Designing an antibody Fv against the chaperone NapD

The target was the chaperone NapD from Ferrimonas: MGLNEAQTTQVKTLSDTVHISGLVVSCVAELEGEVIPALAQIPGCELHTKTDDGKLVVTLERESQQSTSDAMDAIAAIEGVLNTALAYHRVEQL

The starting Fv, numbered sequentially along each chain, was: VH: EVQLVQSGAEVKKPGSSVKVSCKASGGTSGFVYYSWVRQAPGQGLEWMGAILLQVGTPNYAQKFQGRVTITADESTSTAYMELSSLRSEDTAVYYCARQELPRSPPAYWGQGTLVTVSS VL: NFMLTQPHSVSESPGKTVTISCTRSSGSIGSNNVQWYQQRPGSAPTTVIYEHNKRPSGVPDRFSGSIDSSSNSASLTISGLKTEDEADYYCQSYGDNASYKVFGGGTKLTVL

Computed backbone of the complex, before any changes:
């Protein structure tokens, strides 16, 4: 009778952190209508508002620093994006 | 928890300007968005504009373009709204509201500031 | 530009359920997050629903939000009505490219 109920406790998360970044994205005015949908396709990326001078305020939630970097590279590669400024980055435990 | 404390009530003459402050208790851990919303006696809520603290560039409702100036001072966690060329129909309670992005409840509201414009 | 249209008033008895509508005149209701605010007389508004259907901490689960694409509207539903629910209720959403906010005209809820 070797089964032990304590051994059924699983580690609840394999990804127990979340990386949260705030970004300010500048884009070519004529291409904004293309940039916004492209941002929406990036997992964890959310557009919150646009400033009066045309900058896009975006948050990005990812599982790791590498995944965050990959997503920021993808944002920067969107046709029409002129600049992506990191306003903050923090790591939270889930 | 965040408390927003607004400056006190003001009585103004037509043609003058008013500047209302909104000071937040507590620090920030992300983007902080301050909105200004007014409510005339017996009327509904009317959005005037907003500012993102970390960016410093405001957005204004079209109705108030040219008369409203919204600013913020990150070092004191204080937002300001200035309304110029006051008229009697500007008599209202002026509210500030603050929201941190993401993962936070959408807004904490200040207590309101009554501005009375009398001829 | 667009408008958010709410009924001027609704009433219902304690213990019952009320639904307050918020109809968007142009653009899609589903593409722009909807917030709901409660305002008691003499008090500042408080958020009861954000992002269509989420509740801030401390808001009872008898408050719920939904959207309906076919009518281009949002709804606030309050079940198990209590007398303290008597207040004005406002919906709010965003304009094109999230550049500004729009409030509905407000609904006075009376609990008889």
């Amino acid at each position: 009778m070797g089964l032990n109920e304590a051994q059924t406790t699983q580690v609840k998360t394999l990804s127990d952190t979340v990386h949260i970044s705030g970004l300010v994205v500048s884009c070519v005015a004529e291409l904004e209508g293309e940039v916004i949908p492209a941002l929406a396709q990036i997992p964890g990326c959310e557009l919150h508002t646009k400033t009066d001078d045309g900058k896009l305020v975006v948050t990005l939630e990812r599982e790791s620093q590498q995944s965050t970097s990959d997503a920021m590279d993808a944002i920067a590669a969107i046709e029409g994006v002129l600049n992506t400024a990191l306003a903050y980055h923090r790591v939270e435990q889930l | 928890e965040v408390q927003l404390v607004q400056s006190g009530a003001e009585v103004k003459k037509p043609g003058s300007s008013v500047k209302v402050s909104c000071k937040a208790s507590g620090g920030t851990s992300g983007f902080v968005y301050y909105s200004w919303v007014r409510q005339a006696p017996g009327q509904g809520l009317e959005w005037m504009g907003a500012i993102l603290l970390q960016v410093g560039t405001p957005n204004y409702a079209q109705k108030f373009q040219g008369r409203v100036t919204i600013t913020a001072d990150e070092s004191t966690s204080t937002a300001y709204m200035e309304l110029s060329s006051l008229r009697s129909e500007d008599t209202a309670v002026y509210y500030c509201a603050r929201q941190e992005l993401p993962r936070s409840p959408p807004a904490y509201w200040g207590q309101g500031t009554l501005v009375t414009v009398s001829s | 530009n667009f408008m958010l249209t709410q009924p001027h008033s609704v009433s219902e008895s304690p213990g019952k359920t009320v639904t307050i509508s918020c109809t968007r005149s142009s653009g899609s209701i589903g593409s722009n997050n909807v917030q709901w605010y409660q305002q008691r007389p003499g008090s500042a508004p408080t958020t009861v629903i954000y992002e269509h259907n989420k509740r801030p901490s401390g808001v009872p689960d008898r408050f719920s939000g939904s959207i309906d694409s076919s009518s281009n509207s949002a709804s606030l539903t309050i079940s198990g009505l209590k007398t303290e629910d008597e207040a004005d209720y406002y919906c709010q959403s965003y304009g094109d490219n999230a550049s500004y906010k729009v409030f509905g005209g407000g609904t006075k809820l009376t609990v008889l």

All structures, and all judgments of whether a mutation strengthened, weakened or maintained binding, were computed rather than measured.

Step 1. Glutamate went in place of heavy-chain Pro105, which had no stable target contact, and phenylalanine in place of light-chain Ala98, whose backbone hydrogen-bonded to target Thr49. The variant ranked about level with the starting design, which remained the incumbent. Glu105 found no steady partner, while Phe98 kept the bond and lay against target Met1, Gly2, Leu3, His48 and Thr49. Heavy-chain Asn59 and Arg103 lost contacts, which may have offset the added packing.

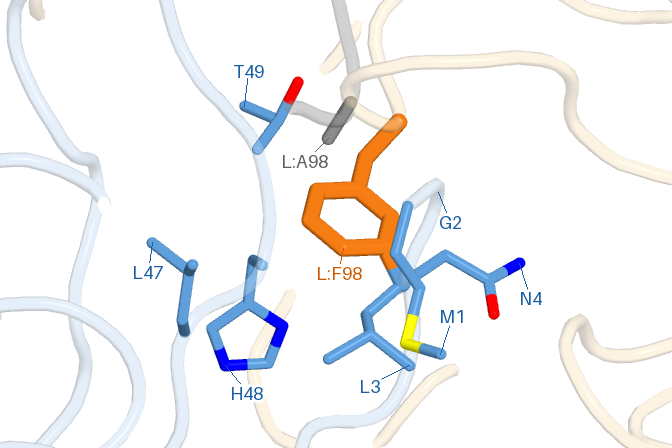
Phenylalanine (orange) in place of light-chain Ala98 (gray), with target residues including Met1, Leu3, His48 and Thr49 in blue. Each close-up shows one of several predicted models, with close polar atoms joined by dashes; the description keeps to bonds found in a majority of the models.

Step 2. The heavy chain took tyrosine in place of Gly30, which grazed target Tyr88 and Arg90, and isoleucine in place of Phe31, which rested on target Gly22, Leu23, Val24, Val57, Ala87 and Tyr88. The calculation disfavored the pair. No reliable pose emerged. Isoleucine may have covered that largely hydrophobic patch less well than a flat ring, though Tyr30 could also have been responsible.

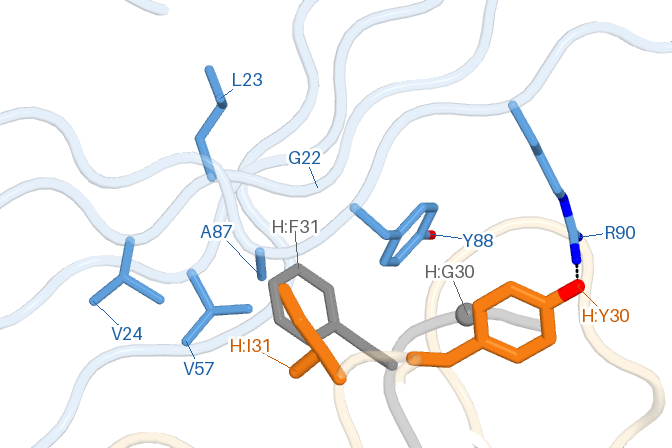
Tyrosine and isoleucine in place of heavy-chain Gly30 and Phe31, with target Val24, Val57, Tyr88 and Arg90.

Step 3. Valine went in place of heavy-chain Leu52, which packed against target Val57, and lysine in place of heavy-chain Pro58, which just reached target Asp52. This design ranked better and became the incumbent. Val52 only brushed target Thr49 and Val57, while Lys58 formed a backbone-to-backbone hydrogen bond with target Asp52. Heavy-chain Arg103 gained a salt bridge to target Glu92 and light-chain Asn97 a backbone bond to target Lys50, although heavy-chain Thr57 left target Asp53. The loops may have settled more favorably, but neither mutation could be credited alone.

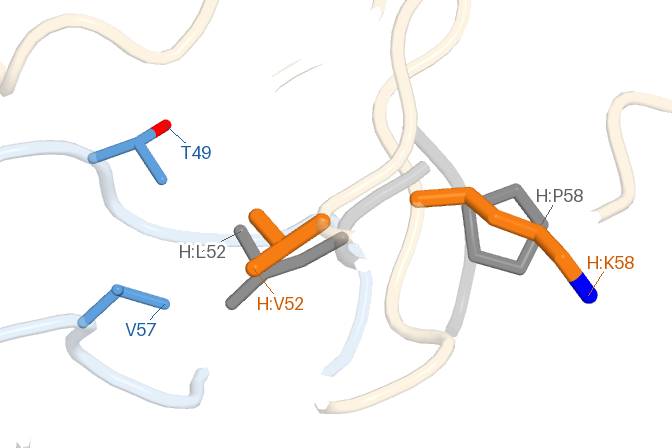
Valine and lysine in place of heavy-chain Leu52 and Pro58, with target Thr49 and Val57.

Step 4. Leucine was tried in place of heavy-chain Arg103, which lay against target Ile20 and formed salt bridges with Glu61 and Glu92. The variant was predicted to bind far worse. It could not be placed with confidence, plausibly because leucine offered no positive charge to those acidic residues.

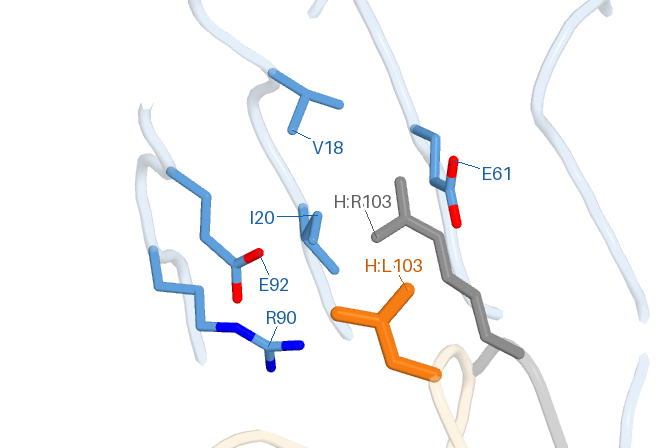
Leucine in place of heavy-chain Arg103, with target Ile20, Glu61 and Glu92.

Step 5. Glycine went in place of light-chain Ala98, which held target Thr49 through a backbone hydrogen bond. The mutation was expected to enhance affinity and was carried forward. The bond survived, and light-chain Asp96 gained a salt bridge to target Lys50. Glycine's freer backbone may have let the loop bring these charges together.

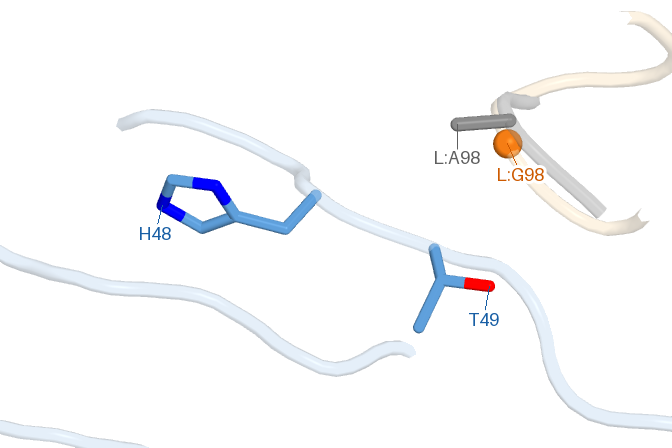
Glycine in place of light-chain Ala98, with target His48 and Thr49.

Step 6. The heavy chain received tryptophan in place of Val55, which touched target Val24, and threonine in place of Pro102, which sat against target Ile20, Thr59 and Glu61. The result ranked far worse than the incumbent. With no dependable pose, crowding by tryptophan and loosening of the loop without proline both remained possible causes.

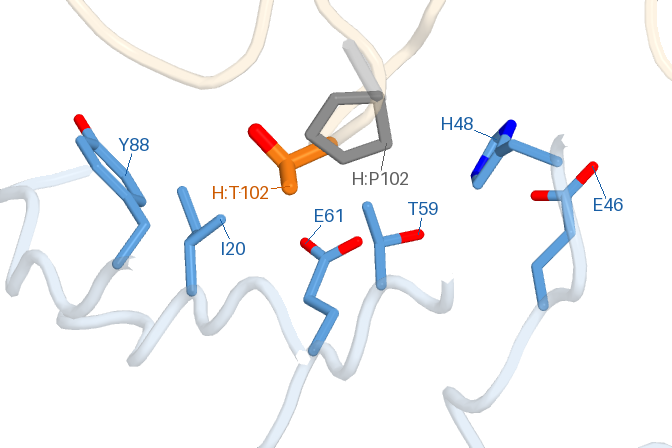
Threonine in place of heavy-chain Pro102, with target Ile20, Thr59 and Glu61.

Step 7. Isoleucine went in place of heavy-chain Val52, which skimmed target Thr49 and Val57, and histidine in place of heavy-chain Leu101, which packed against target His48 and bonded through its backbone to Tyr88. The calculation strongly disfavored the combination. The binding geometry was uncertain; a polar ring may have suited leucine's site poorly, but its effect was not isolated.

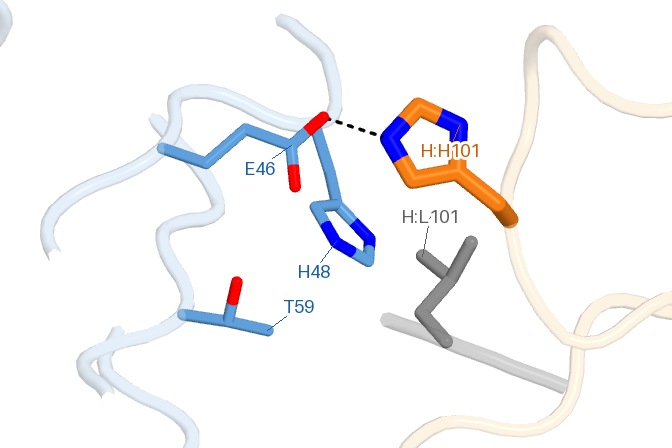
Histidine in place of heavy-chain Leu101, with target Glu46, His48 and Thr59.

Step 8. The light chain took isoleucine in place of Gly98, the backbone partner of target Thr49, and arginine in place of Ser99, which lightly touched target Thr49 and Lys50. Together they were expected to hurt. Ile98 kept the bond and packed against target Leu47, His48 and Thr49. Arg99 formed a salt bridge with target Asp52 but pressed against the positive Lys50, whose bridge to light-chain Asp96 disappeared. Repulsion and that lost pairing may have outweighed the gains.

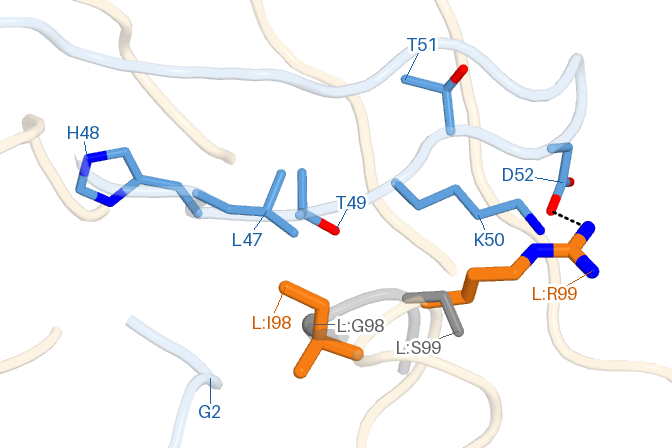
Isoleucine and arginine in place of light-chain Gly98 and Ser99, with target Leu47, Thr49, Lys50 and Asp52.

Step 9. Isoleucine was tried in place of heavy-chain Pro102, which contacted target Ile20, Thr59 and Glu61. It ranked worse. Ile102 still reached Ile20 and Thr59, but the backbone bond of heavy-chain Leu101 switched from target Tyr88 to His48, and heavy-chain Lys58 and Asn59 lost hydrogen bonds to target Asp52. This suggested that proline supplied a loop shape that hydrophobicity alone could not replace.

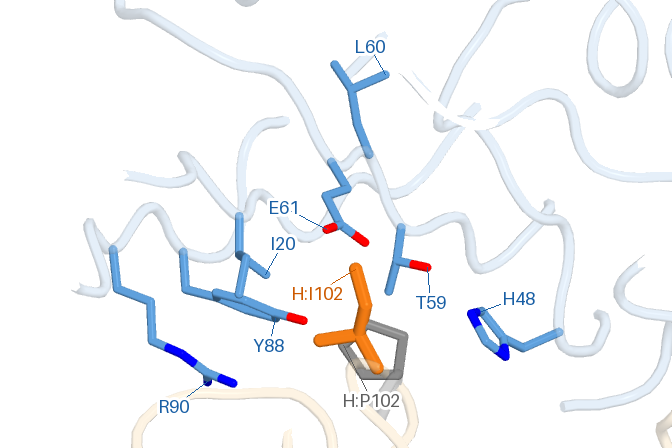
Isoleucine in place of heavy-chain Pro102, with target Ile20, His48, Thr59 and Glu61.

Step 10. Serine went in place of heavy-chain Pro102, still against target Ile20, Thr59 and Glu61, and tyrosine in place of heavy-chain Arg103, then salt-bridged to Glu61. Weaker binding was predicted. Ser102 hydrogen-bonded to target Tyr88 and Tyr103 leaned on target Ile20 and Glu92, but the pose shifted and heavy-chain bonds to target Asp52 were again lost. The new contacts apparently did not compensate for the missing rigidity and charge.

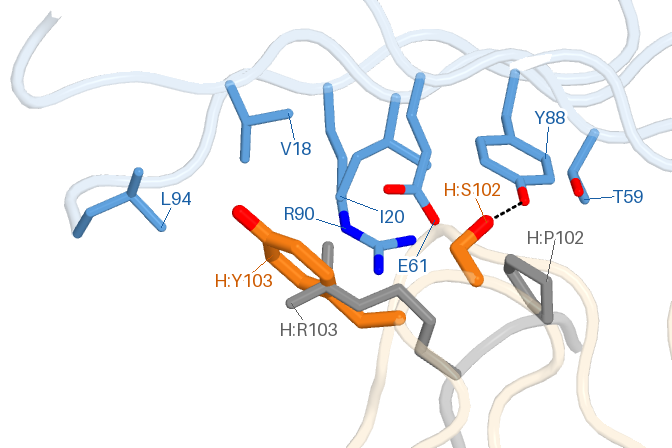
Serine and tyrosine in place of heavy-chain Pro102 and Arg103, with target Ile20, Glu61 and Tyr88.

Step 11. Proline went in place of heavy-chain Lys58, whose backbone bonded to target Asp52, and in place of light-chain Asn33, which had no lasting target contact. The design ranked far better and became the incumbent. The restored Pro58 kept the bond, so lysine was not needed for it, and light-chain Pro33 made no steady contact. Heavy-chain Thr57 gained a hydrogen bond to target Asp53, and light-chain Asp96 and Ser99 closed against target Lys50, while backbone bonds to target Tyr88 and Lys50 were lost. Stiffer loops may have helped, but the contacts did not explain so large a gain.

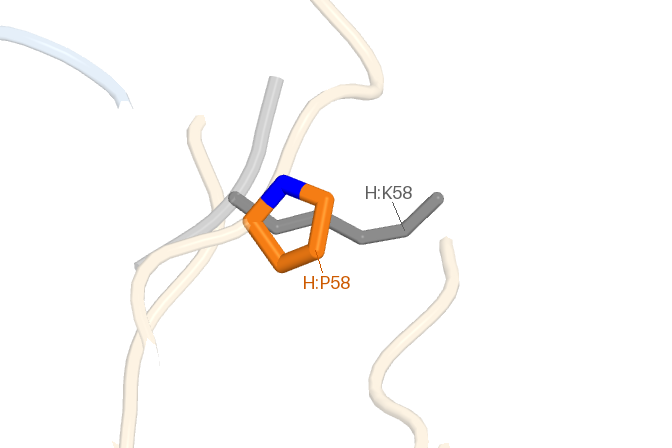
Proline in place of heavy-chain Lys58, with no target residue near enough to draw.

Step 12. Aspartate went in place of heavy-chain Ser29, which touched and backbone-bonded to target Arg90, and threonine in place of light-chain Asn97, which rested on target Ile36 and Leu47. The pair was expected to reduce affinity. Asp29 formed a salt bridge with Arg90, and Thr97 exchanged the packing for a backbone bond to target Lys50. Light-chain Asp96 lost its hold on Lys50, a possible cost shared with step 8.

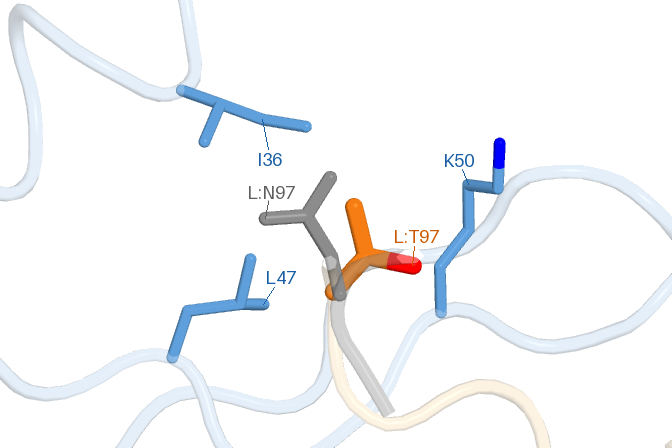
Threonine in place of light-chain Asn97, with target Ile36, Leu47 and Lys50.

Step 13. The heavy chain took isoleucine in place of Tyr33, which lay against target Thr49, and glutamate in place of Pro105, which lacked a steady contact. The calculation favored this design, making it the incumbent. Ile33 only grazed Thr49 and Glu105 had no stable target partner, but heavy-chain Arg103 gained a hydrogen bond to target His48. The benefit was probably indirect and could not be assigned to either mutation.

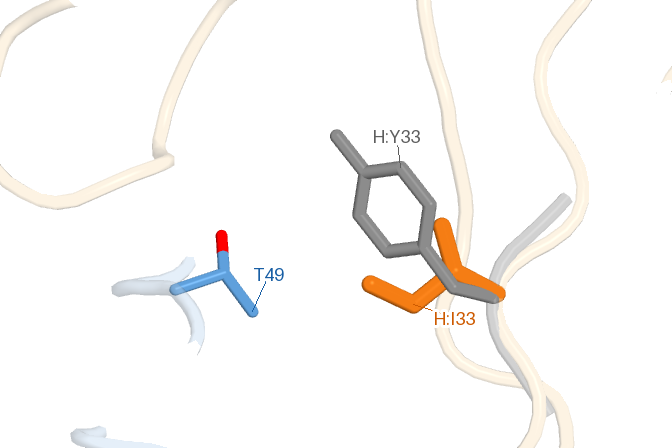
Isoleucine in place of heavy-chain Tyr33, with target Thr49.

Step 14. Tyrosine went in place of heavy-chain Phe31, on the patch around target Val24, Val57 and Tyr88, and leucine in place of light-chain Asn97, beside target Ile36 and Leu47. Binding was predicted to be far worse. No trustworthy pose was found. Burying a hydroxyl in that patch may have been costly, though Leu97 could have contributed.

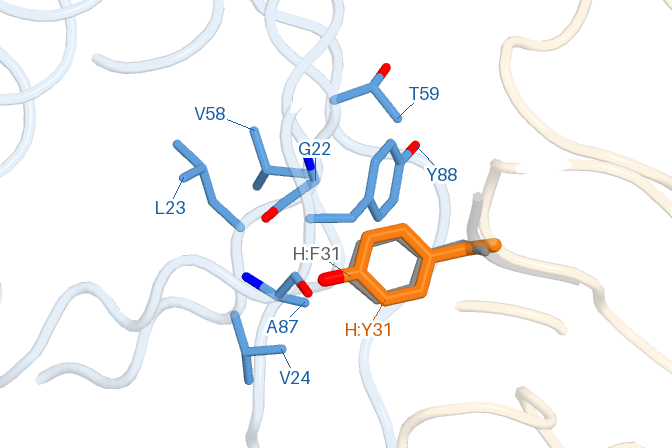
Tyrosine in place of heavy-chain Phe31, overlaid on the incumbent's pose, with target Gly22, Val24, Ala87 and Tyr88.

Step 15. Aspartate was tried in place of heavy-chain Ala107, which made no persistent target contact. The ranking was essentially unchanged, and the incumbent stayed. Asp107 also found no partner on the target, which probably explained the indifference.

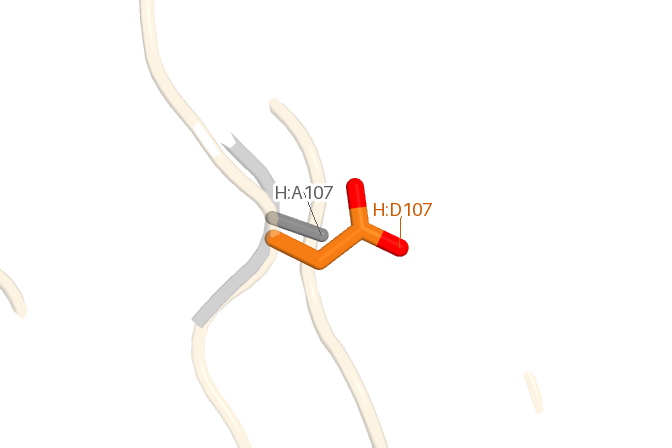
Aspartate in place of heavy-chain Ala107, with no target residue within drawing range.

Step 16. Leucine went in place of heavy-chain Phe31, which covered the target's Val24 and Val57 patch, and methionine in place of light-chain Asn97, which touched target Ile36 and Leu47. The variant was disfavored by the calculation. Met97 kept those contacts and added target Lys50, but Leu31 reached only target Gly22 and Tyr88. Poorer coverage of the patch seemed the likelier cause.

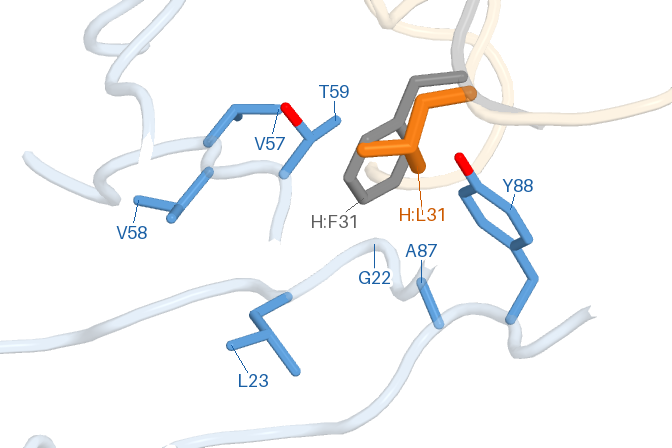
Leucine in place of heavy-chain Phe31, with target Gly22, Leu23, Val57 and Tyr88.

Step 17. Lysine went in place of heavy-chain Thr57, which touched target Thr51 and hydrogen-bonded to Asp53, and isoleucine in place of light-chain Gly98, backbone-bonded to target Thr49. This ranked worse than the incumbent. Lys57 retained only Thr51 and formed no salt bridge with Asp53. Ile98 packed against target Leu47, His48 and Thr49 without the backbone bond, and heavy-chain Asn59 and Arg103 also lost hydrogen bonds. The added bulk may have disturbed this polar network.

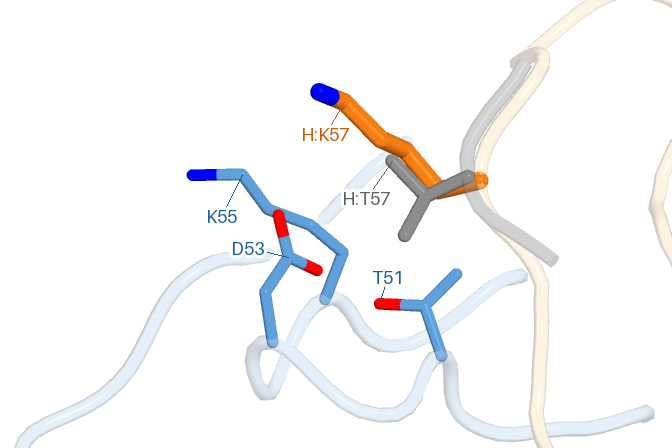
Lysine in place of heavy-chain Thr57, with target Thr51, Asp53 and Lys55.

The best design was the incumbent from step 13: VH: EVQLVQSGAEVKKPGSSVKVSCKASGGTSGFVIYSWVRQAPGQGLEWMGAIVLQVGTPNYAQKFQGRVTITADESTSTAYMELSSLRSEDTAVYYCARQELPRSEPAYWGQGTLVTVSS VL: NFMLTQPHSVSESPGKTVTISCTRSSGSIGSNPVQWYQQRPGSAPTTVIYEHNKRPSGVPDRFSGSIDSSSNSASLTISGLKTEDEADYYCQSYGDNGSYKVFGGGTKLTVL

It differed from the start by heavy-chain Ile33, Val52 and Glu105 and light-chain Pro33 and Gly98. It ranked far better than the starting Fv, and its interface was predicted with confidence.

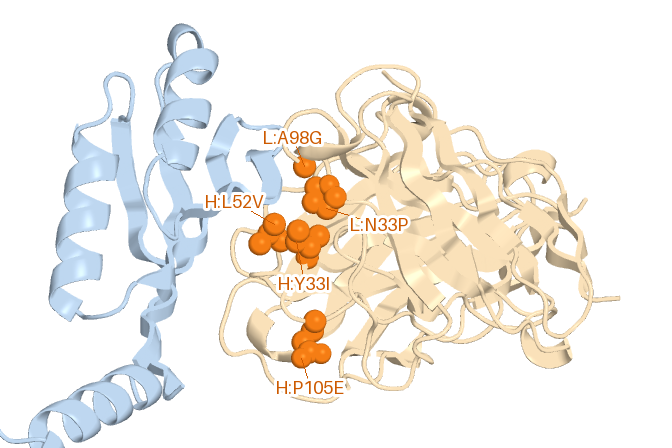
The final complex, with the target pale blue, the binder pale orange and side chains that differ from the start as orange spheres.

Against NapD, the predictions favored phenylalanine at heavy-chain 31, covering the strands around target Val24, Val57 and Tyr88, although every replacement there came with another mutation. They also favored heavy-chain Leu101 against target His48, a rigid Pro102 on target Ile20 and Thr59, and a charged, hydrogen-bonding Arg103; single mutations supported the last two. Along target Thr49 to Asp53, compact residues were preferred: polar Thr57 and Asn59 in the heavy chain, and in the light chain Gly98 and an acidic Asp96 paired with target Lys50. Heavy-chain Ser29 on target Arg90 and light-chain Asn97 on target Ile36 and Leu47 were also retained. The calculation disfavored designs that altered the Phe31 ring, removed Pro102 or Arg103, or put positive charge beside target Lys50. Added bulk brought no predicted gain, and the favored mutations appeared to work mainly by helping neighboring residues make their contacts.